The target was archaeal elongation factor 1-beta.

Target sequence: MSDVAAILKVMPESPEIDLEALKETIKNTIDADSFERIEEEPIGFGLIALNVTIVVDDGEGGTEPAEEALAALDEIQSVEVTDVRRLM

Starting minibinder sequence: SLESERKLVFIIILYFLVYLQRELREGEITKEEGREKVEEHKEKLEAYIEGMDKDFQERALKAVDELSRKLVEEGEVFELKELKRKIKRFLN

Predicted structure:
């Protein structure tokens, strides 16, 4: 297995975005074989990030396809890879 | 990374201004209460960004100060995209 586990930190476009609807949109956007889970992270200042865990093949662009797909969504302000681990 | 830290500051400022504007427009707070919220936010933001580049810190605090003044004192109302653009001009 050449898999890499990564966490994508997603910030909603505005505080008025429905987080449960956004989670569903994210799940439906990411390749089902790559998607693992979404967890809420309170940031402070009234901000809540969504930490999206994915497992991808390092040899096929890694996390970039997922990053690009999520960044293209109108509901999302930013996407950042915050953790990357190689799976053994 | 420095880029991700700056993007988060942008979002912090944006969310604050969106809420402040809504509360003022809907009459949920007075101008005096708005001024208090601005000062509280500036204090929290200043503490949060303390370790960042000093020029960037000054631009972030100036963005909050000047844009909140337009909302609180001048009664201006901005669309979401316009607020984003105005904040980016300060942080750029």
């Amino acid at each position: 297995m050449s898999d890499v586990a990564a966490i994508l930190k997603v910030m909603p476009e505005s505080p008025e975005i429905d987080l449960e609807a956004l989670k569903e949109t994210i799940k439906n956007t990411i390749d089902a074989d790559s998607f693992e889970r979404i967890e809420e992270e309170p940031i402070g200042f009234g901000l809540i990030a969504l930490n999206v865990t994915i497992v991808v093949d390092d040899g096929e662009g890694g996390t970039e396809p997922a990053e690009e797909a999520l960044a293209a969504l109108d509901e999302i302000q930013s996407v950042e890879v915050t953790d990357v681990r190689r799976l053994m | 990374s420095l880029e991700s830290e700056r993007k988060l500051v942008f979002i912090i400022i944006l969310y604050f201004l969106v809420y402040l504007q809504r509360e003022l427009r809907e009459g949920e707070i007075t101008k005096e209460e708005g001024r208090e919220k601005v000062e509280e936010h500036k204090e929290k933001l200043e503490a949060y960004i303390e370790g960042m580049d000093k020029d960037f810190q000054e631009r972030a605090l100036k963005a909050v100060d000047e844009l909140s003044r337009k909302l609180v004192e001048e009664g201006e109302v901005f669309e979401l995209k316009e607020l984003k653009r105005k904040i980016k001009r300060f942080l750029n």

Every structure and binding outcome described here was computed, not measured.

The K84→Q mutant, altered in binder helix 4, was predicted to bind the target more avidly than the starting design. Lysine had formed a salt bridge with target E13 and a hydrogen bond to target Q77, whereas glutamine only hydrogen-bonded to E13. The contacts did not explain the gain, though they suggested that a neutral polar partner for E13 was enough here. This design became the template, the best design so far and the base for further replacements.

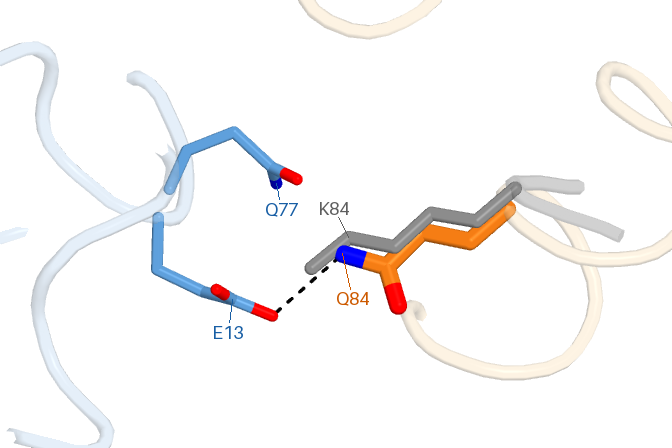
Binder K84→Q beside target E13 and Q77, with the old side chain in gray, the new one in orange and target residues in blue. These views use one predicted model apiece and draw its polar contacts as dashes; only those that persist from model to model count as bonds in the text.

With Y15→S in binder helix 1, predicted binding dropped sharply. Tyrosine had hydrogen-bonded to the backbone of target P12 while resting against target S14, P15 and L47. With serine, the binder could not be placed reliably, probably because so short a side chain could neither cover that surface nor carry its hydroxyl as far.

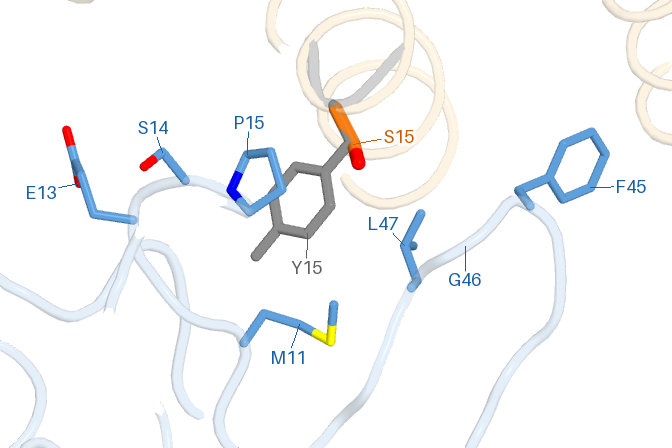
Binder Y15→S, laid onto the template's pose, near target S14, P15 and L47.

For F10→N in binder helix 1, the predicted outcome was a loss of affinity. Phenylalanine had only grazed target Q77, and asparagine made no lasting contact. Binder L8 gained packing against target I43 and binder Q84 a hydrogen bond to Q77, so the contacts accounted poorly for the loss. Asparagine's low helix propensity may have contributed.

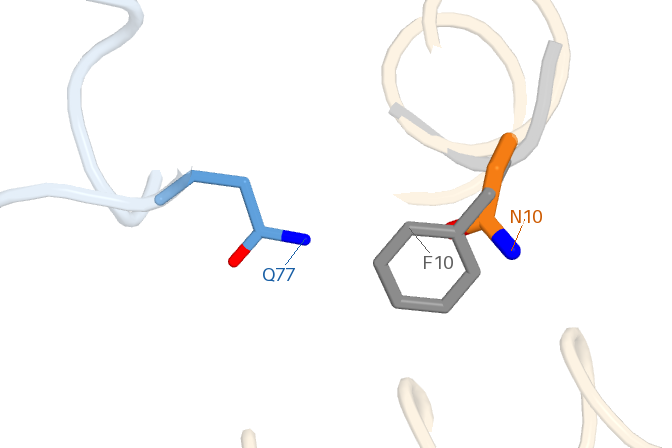
Binder F10→N with target Q77.

With G34→A in helix 2, the binder was expected to hold the target about as before. Neither glycine nor alanine engaged the target steadily, and new packing between binder K7 and target S78 brought no evident benefit. The template kept its glycine.

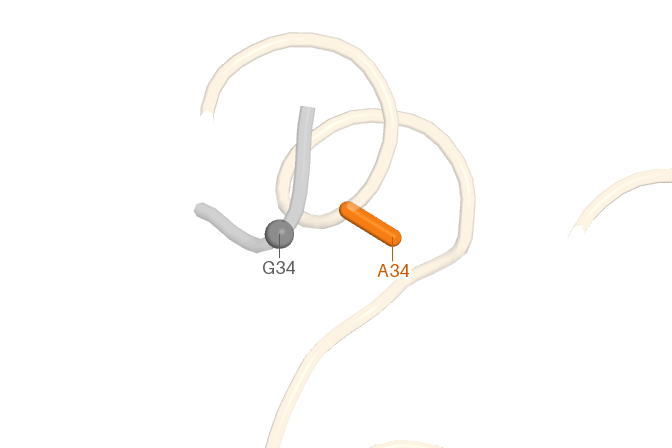
Binder G34→A, with no target residue close enough to be drawn.

Binder variant Y15→W gave a predicted affinity loss. Tryptophan lay along target P12 through P15 and against L47, hydrogen-bonding to the backbone of E13 instead of P12. Binder Q84 gained a hydrogen bond to target Q77, but binder I11 lost target L47, and binder V18 lost target P15 and E16. The larger ring seemed to fit at its neighbors' expense.

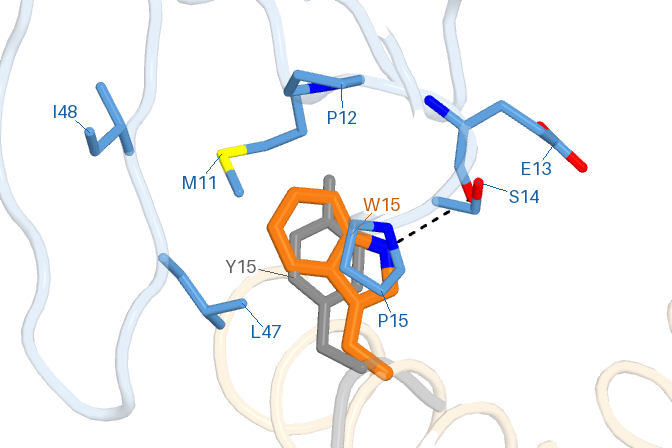
Binder Y15→W among target P12, E13, S14, P15 and L47.

The binder's Y15→M mutant was predicted to bind far less avidly than the template, and no dependable bound arrangement emerged. Methionine was hydrophobic but flexible, and it probably could not stand in for the flat ring against target P15 and L47 or for the hydrogen bond to the target's P12 backbone.

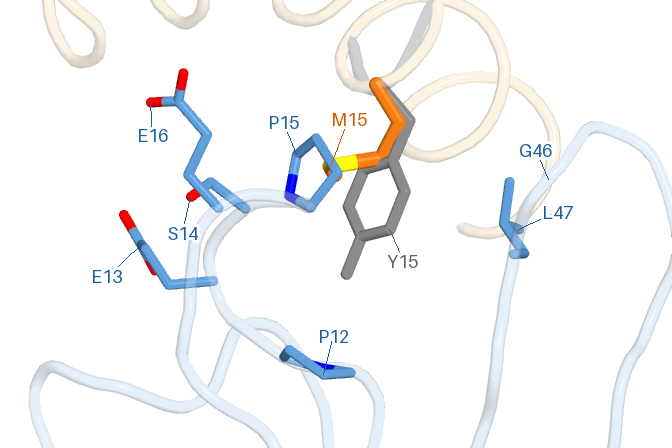
Binder Y15→M, laid onto the template's pose, near target P12, S14, P15 and L47.

Given K7→Y in binder helix 1, modelled binding fell steeply. Lysine had merely brushed target Q77 and S78, yet the tyrosine design had no trustworthy placement on the target. Such light contacts did not explain the size of the effect, although a bulky ring may have been hard to accommodate beside that strand.

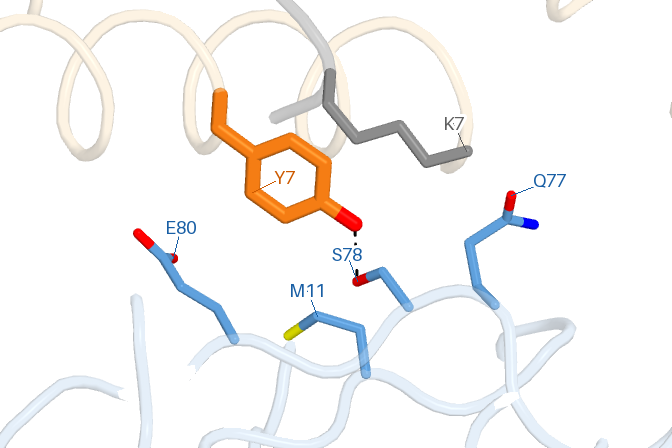
Binder K7→Y with target M11, Q77, S78 and E80.

For V18→L in binder helix 1, the prediction was a large loss of affinity. Valine had sat against target P15 and E16, while leucine left the binder's position uncertain. Both side chains were hydrophobic, which pointed to shape as the cause: the longer leucine may have crowded the target loop.

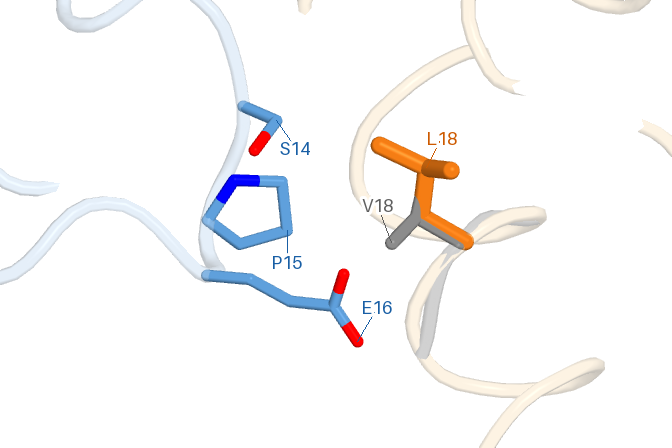
Binder V18→L, laid onto the template's pose, beside target S14, P15 and E16.

Once K7→D was introduced, the binder was expected to hold the target much more loosely. The lysine that had skimmed target Q77 and S78 was gone, and no reliable complex was obtained. A negative charge may have been unwelcome near target E80. Since neutral tyrosine had also fared badly, however, the likelier common cause was the loss of lysine's positive charge or flexibility.

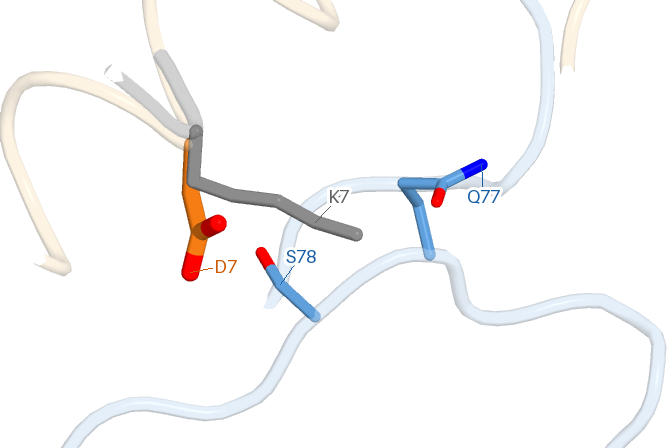
Binder K7→D with target Q77 and S78.

Variant Y19→L, in binder helix 1, produced a predicted affinity gain. Leucine rested on target P15 as tyrosine had, and binder L8 picked up packing against target I43. A smaller, helix-favoring side chain may have covered the proline while letting the helix settle better along the target. The replacement joined Q84 in the template.

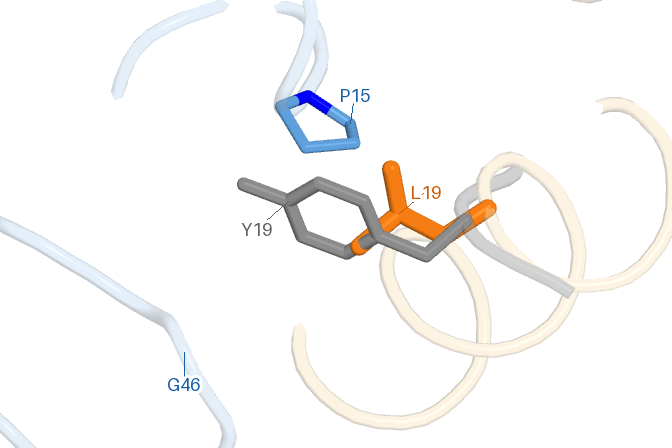
Binder Y19→L with target P15 and G46.

The I12→M mutant, also in binder helix 1, was predicted to bind less avidly than the new template. Both residues touched target F45 and L47, so no change of partners explained the result. The branched, less flexible isoleucine possibly fitted this hydrophobic patch more snugly.

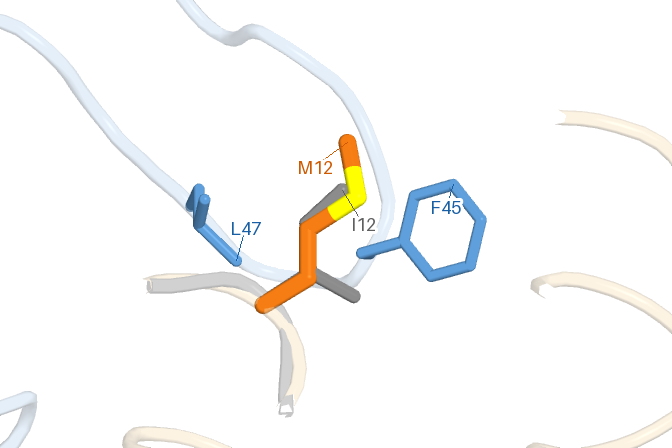
Binder I12→M with target F45 and L47.

With L80→H in binder helix 4, computed binding rose. Histidine preserved leucine's packing against target E13 and S14 and added hydrogen bonds to both the backbone and the side chain of E13. Binder Q84 also gained a hydrogen bond to target Q77. A ring able to both pack and hydrogen-bond appeared to suit this polar loop, and H80 was carried forward with L19 and Q84.

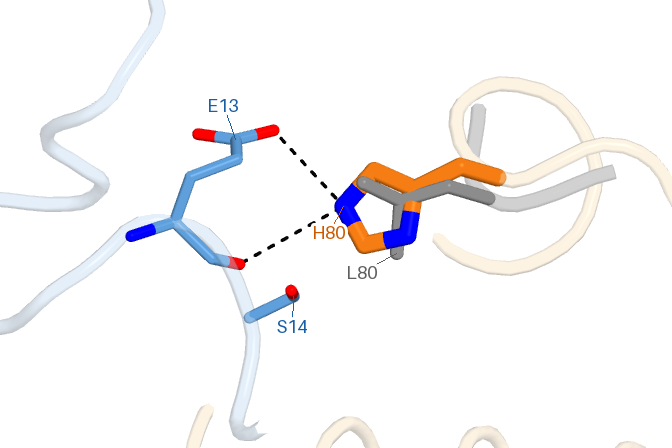
Binder L80→H with target E13 and S14.

For binder Y15→L, the predicted outcome was a severe loss of affinity. Leucine still reached target P15 and L47 but gave up S14 and the hydrogen bond to the P12 backbone. Binder I11 also parted from target L47, binder V18 from target P15, and binder H80 from the backbone of target E13. Tyrosine thus appeared to help seat the surrounding interface.

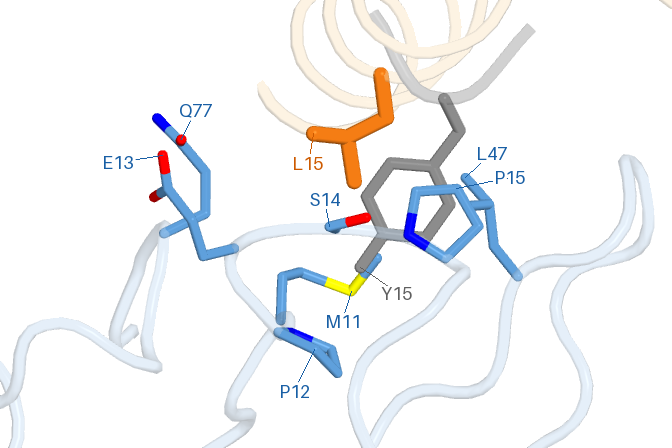
Binder Y15→L among target P12, E13, S14, P15 and L47.

With K44→Y in helix 2, the binder was modelled as holding the target more loosely. Lysine and tyrosine each leaned on target F45, so the aromatic ring found no new partner. The contacts left the decline unexplained.

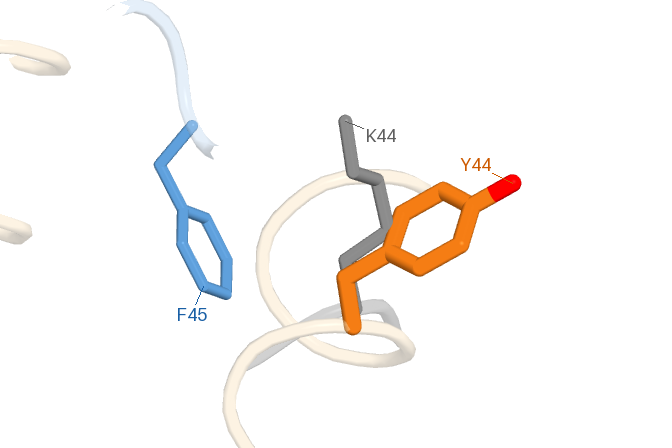
Binder K44→Y with target F45.

Variant Y48→Q, in binder helix 2, came out roughly level with the template in predicted affinity. Glutamine lay against target F45 just as tyrosine had, suggesting that this contact did not require an aromatic ring. The replacement was not carried forward.

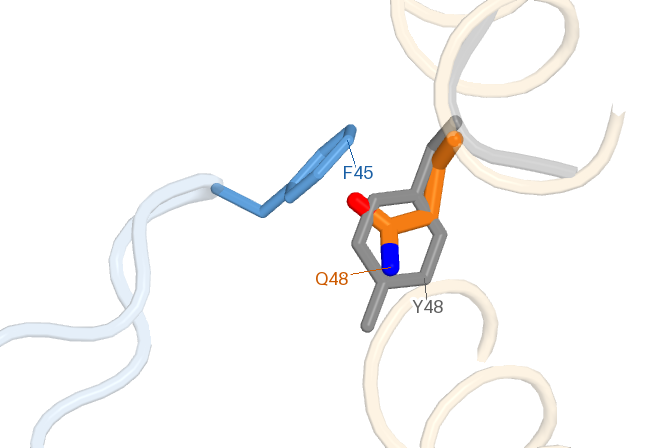
Binder Y48→Q with target F45.

The Y15→W mutant, now built on the template containing L19 and H80, was predicted to bind far less avidly. Tryptophan covered target P12, S14, P15 and L47, but it lacked tyrosine's hydrogen bond to the P12 backbone and this time formed none to target E13. The absence of a substitute bond may have made the penalty larger than before.

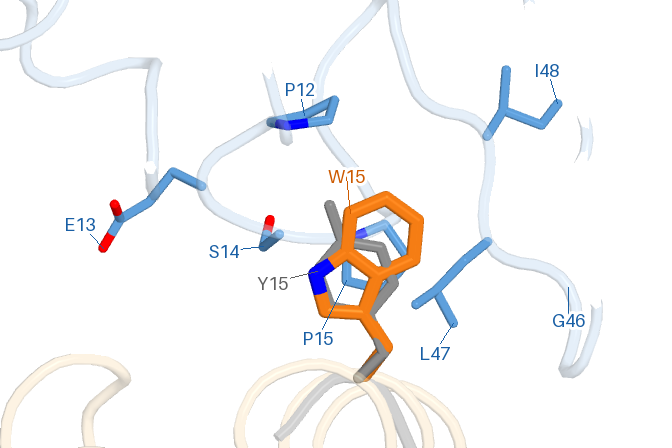
Binder Y15→W with target P12, S14, P15, G46 and L47.

Given binder L19→G, predicted binding dropped. Glycine had no side chain to take over leucine's contact with target P15, and the salt bridge between binder R22 and target E16 also disappeared. Uncovering the proline and loosening the helix were both plausible causes.

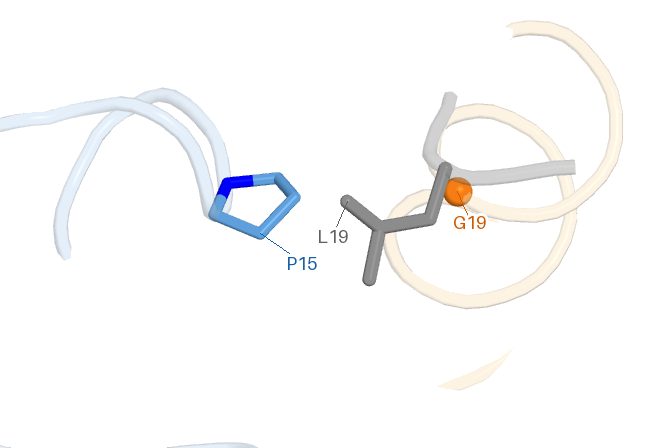
Binder L19→G with target P15.

For binder Y48→H, the prediction was essentially no change in affinity. Histidine maintained the contact with target F45, as glutamine had, which again suggested a tolerant position. The template retained tyrosine.

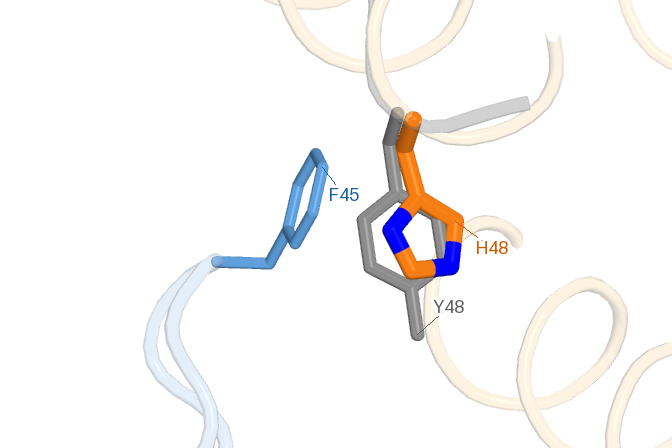
Binder Y48→H with target F45.

Once H80→K was made, the binder was expected to hold the target far more loosely. Lysine kept the hydrogen bond to the backbone of target E13, formed a salt bridge with its side chain and hydrogen-bonded to target Q77, but it lost histidine's packing on E13 and S14. Although binder Y15 gained contact with E13, binder Q84 lost its hydrogen bond there, and binder I11 and V18 came away from target L47 and P15, respectively. The new charge pair apparently could not repay the disturbed fit, and histidine stayed.

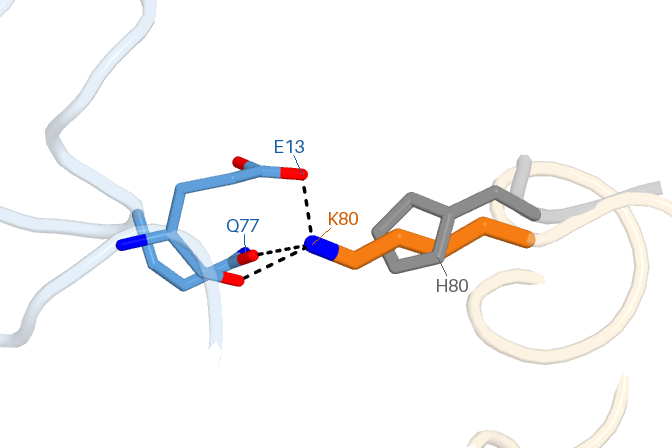
Binder H80→K, with the old binder laid onto the new pose, beside target E13 and Q77.

The best design overall combined Y19→L, L80→H and K84→Q. It was predicted to bind far better than the starting design, and its interface was modelled with confidence.

Final sequence: SLESERKLVFIIILYFLVLLQRELREGEITKEEGREKVEEHKEKLEAYIEGMDKDFQERALKAVDELSRKLVEEGEVFEHKELQRKIKRFLN

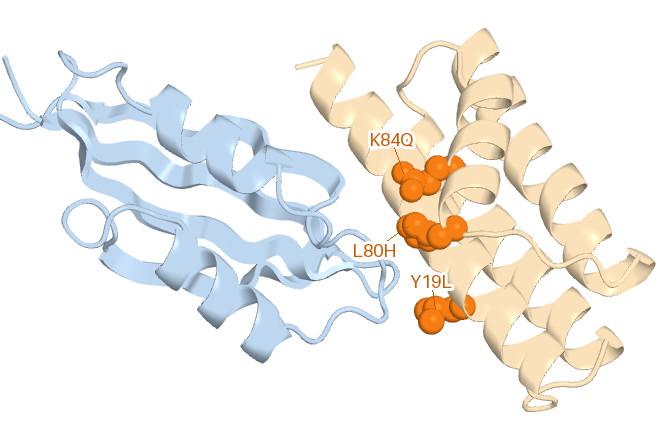
The whole final complex, with the target in pale blue, the binder in pale orange and side chains that differ from the start as orange spheres.

The predictions favored a binder that laid helix 1 across the target's P12 to E16 segment and its hydrophobic I43, F45 and L47. At the center, binder position 15 needed tyrosine, which combined ring packing with a hydrogen bond to the backbone of target P12; serine, methionine, leucine and tryptophan all fell short. Around it, the binder did best with aliphatic side chains of particular shapes: isoleucine over methionine at 12, valine over leucine at 18, and leucine over tyrosine or glycine at 19. Binder K7 and F10 were worth keeping despite their faint contacts. Binder L8 and I11 extended the packing, and binder S4 and R22 paired with target E80 and E16, respectively, though none of these was varied.

Facing target E13, the predictions favored histidine at binder position 80 and glutamine at 84 over lysine at either, while binder K81 supplied a salt bridge. Against target F45, binder H41 went untested, position 44 preferred lysine to tyrosine, and position 48 accepted tyrosine, glutamine or histidine. On this evidence, the replacements to avoid were those that removed the binder's central tyrosine, added bulk at 18, or traded close packing for a salt bridge.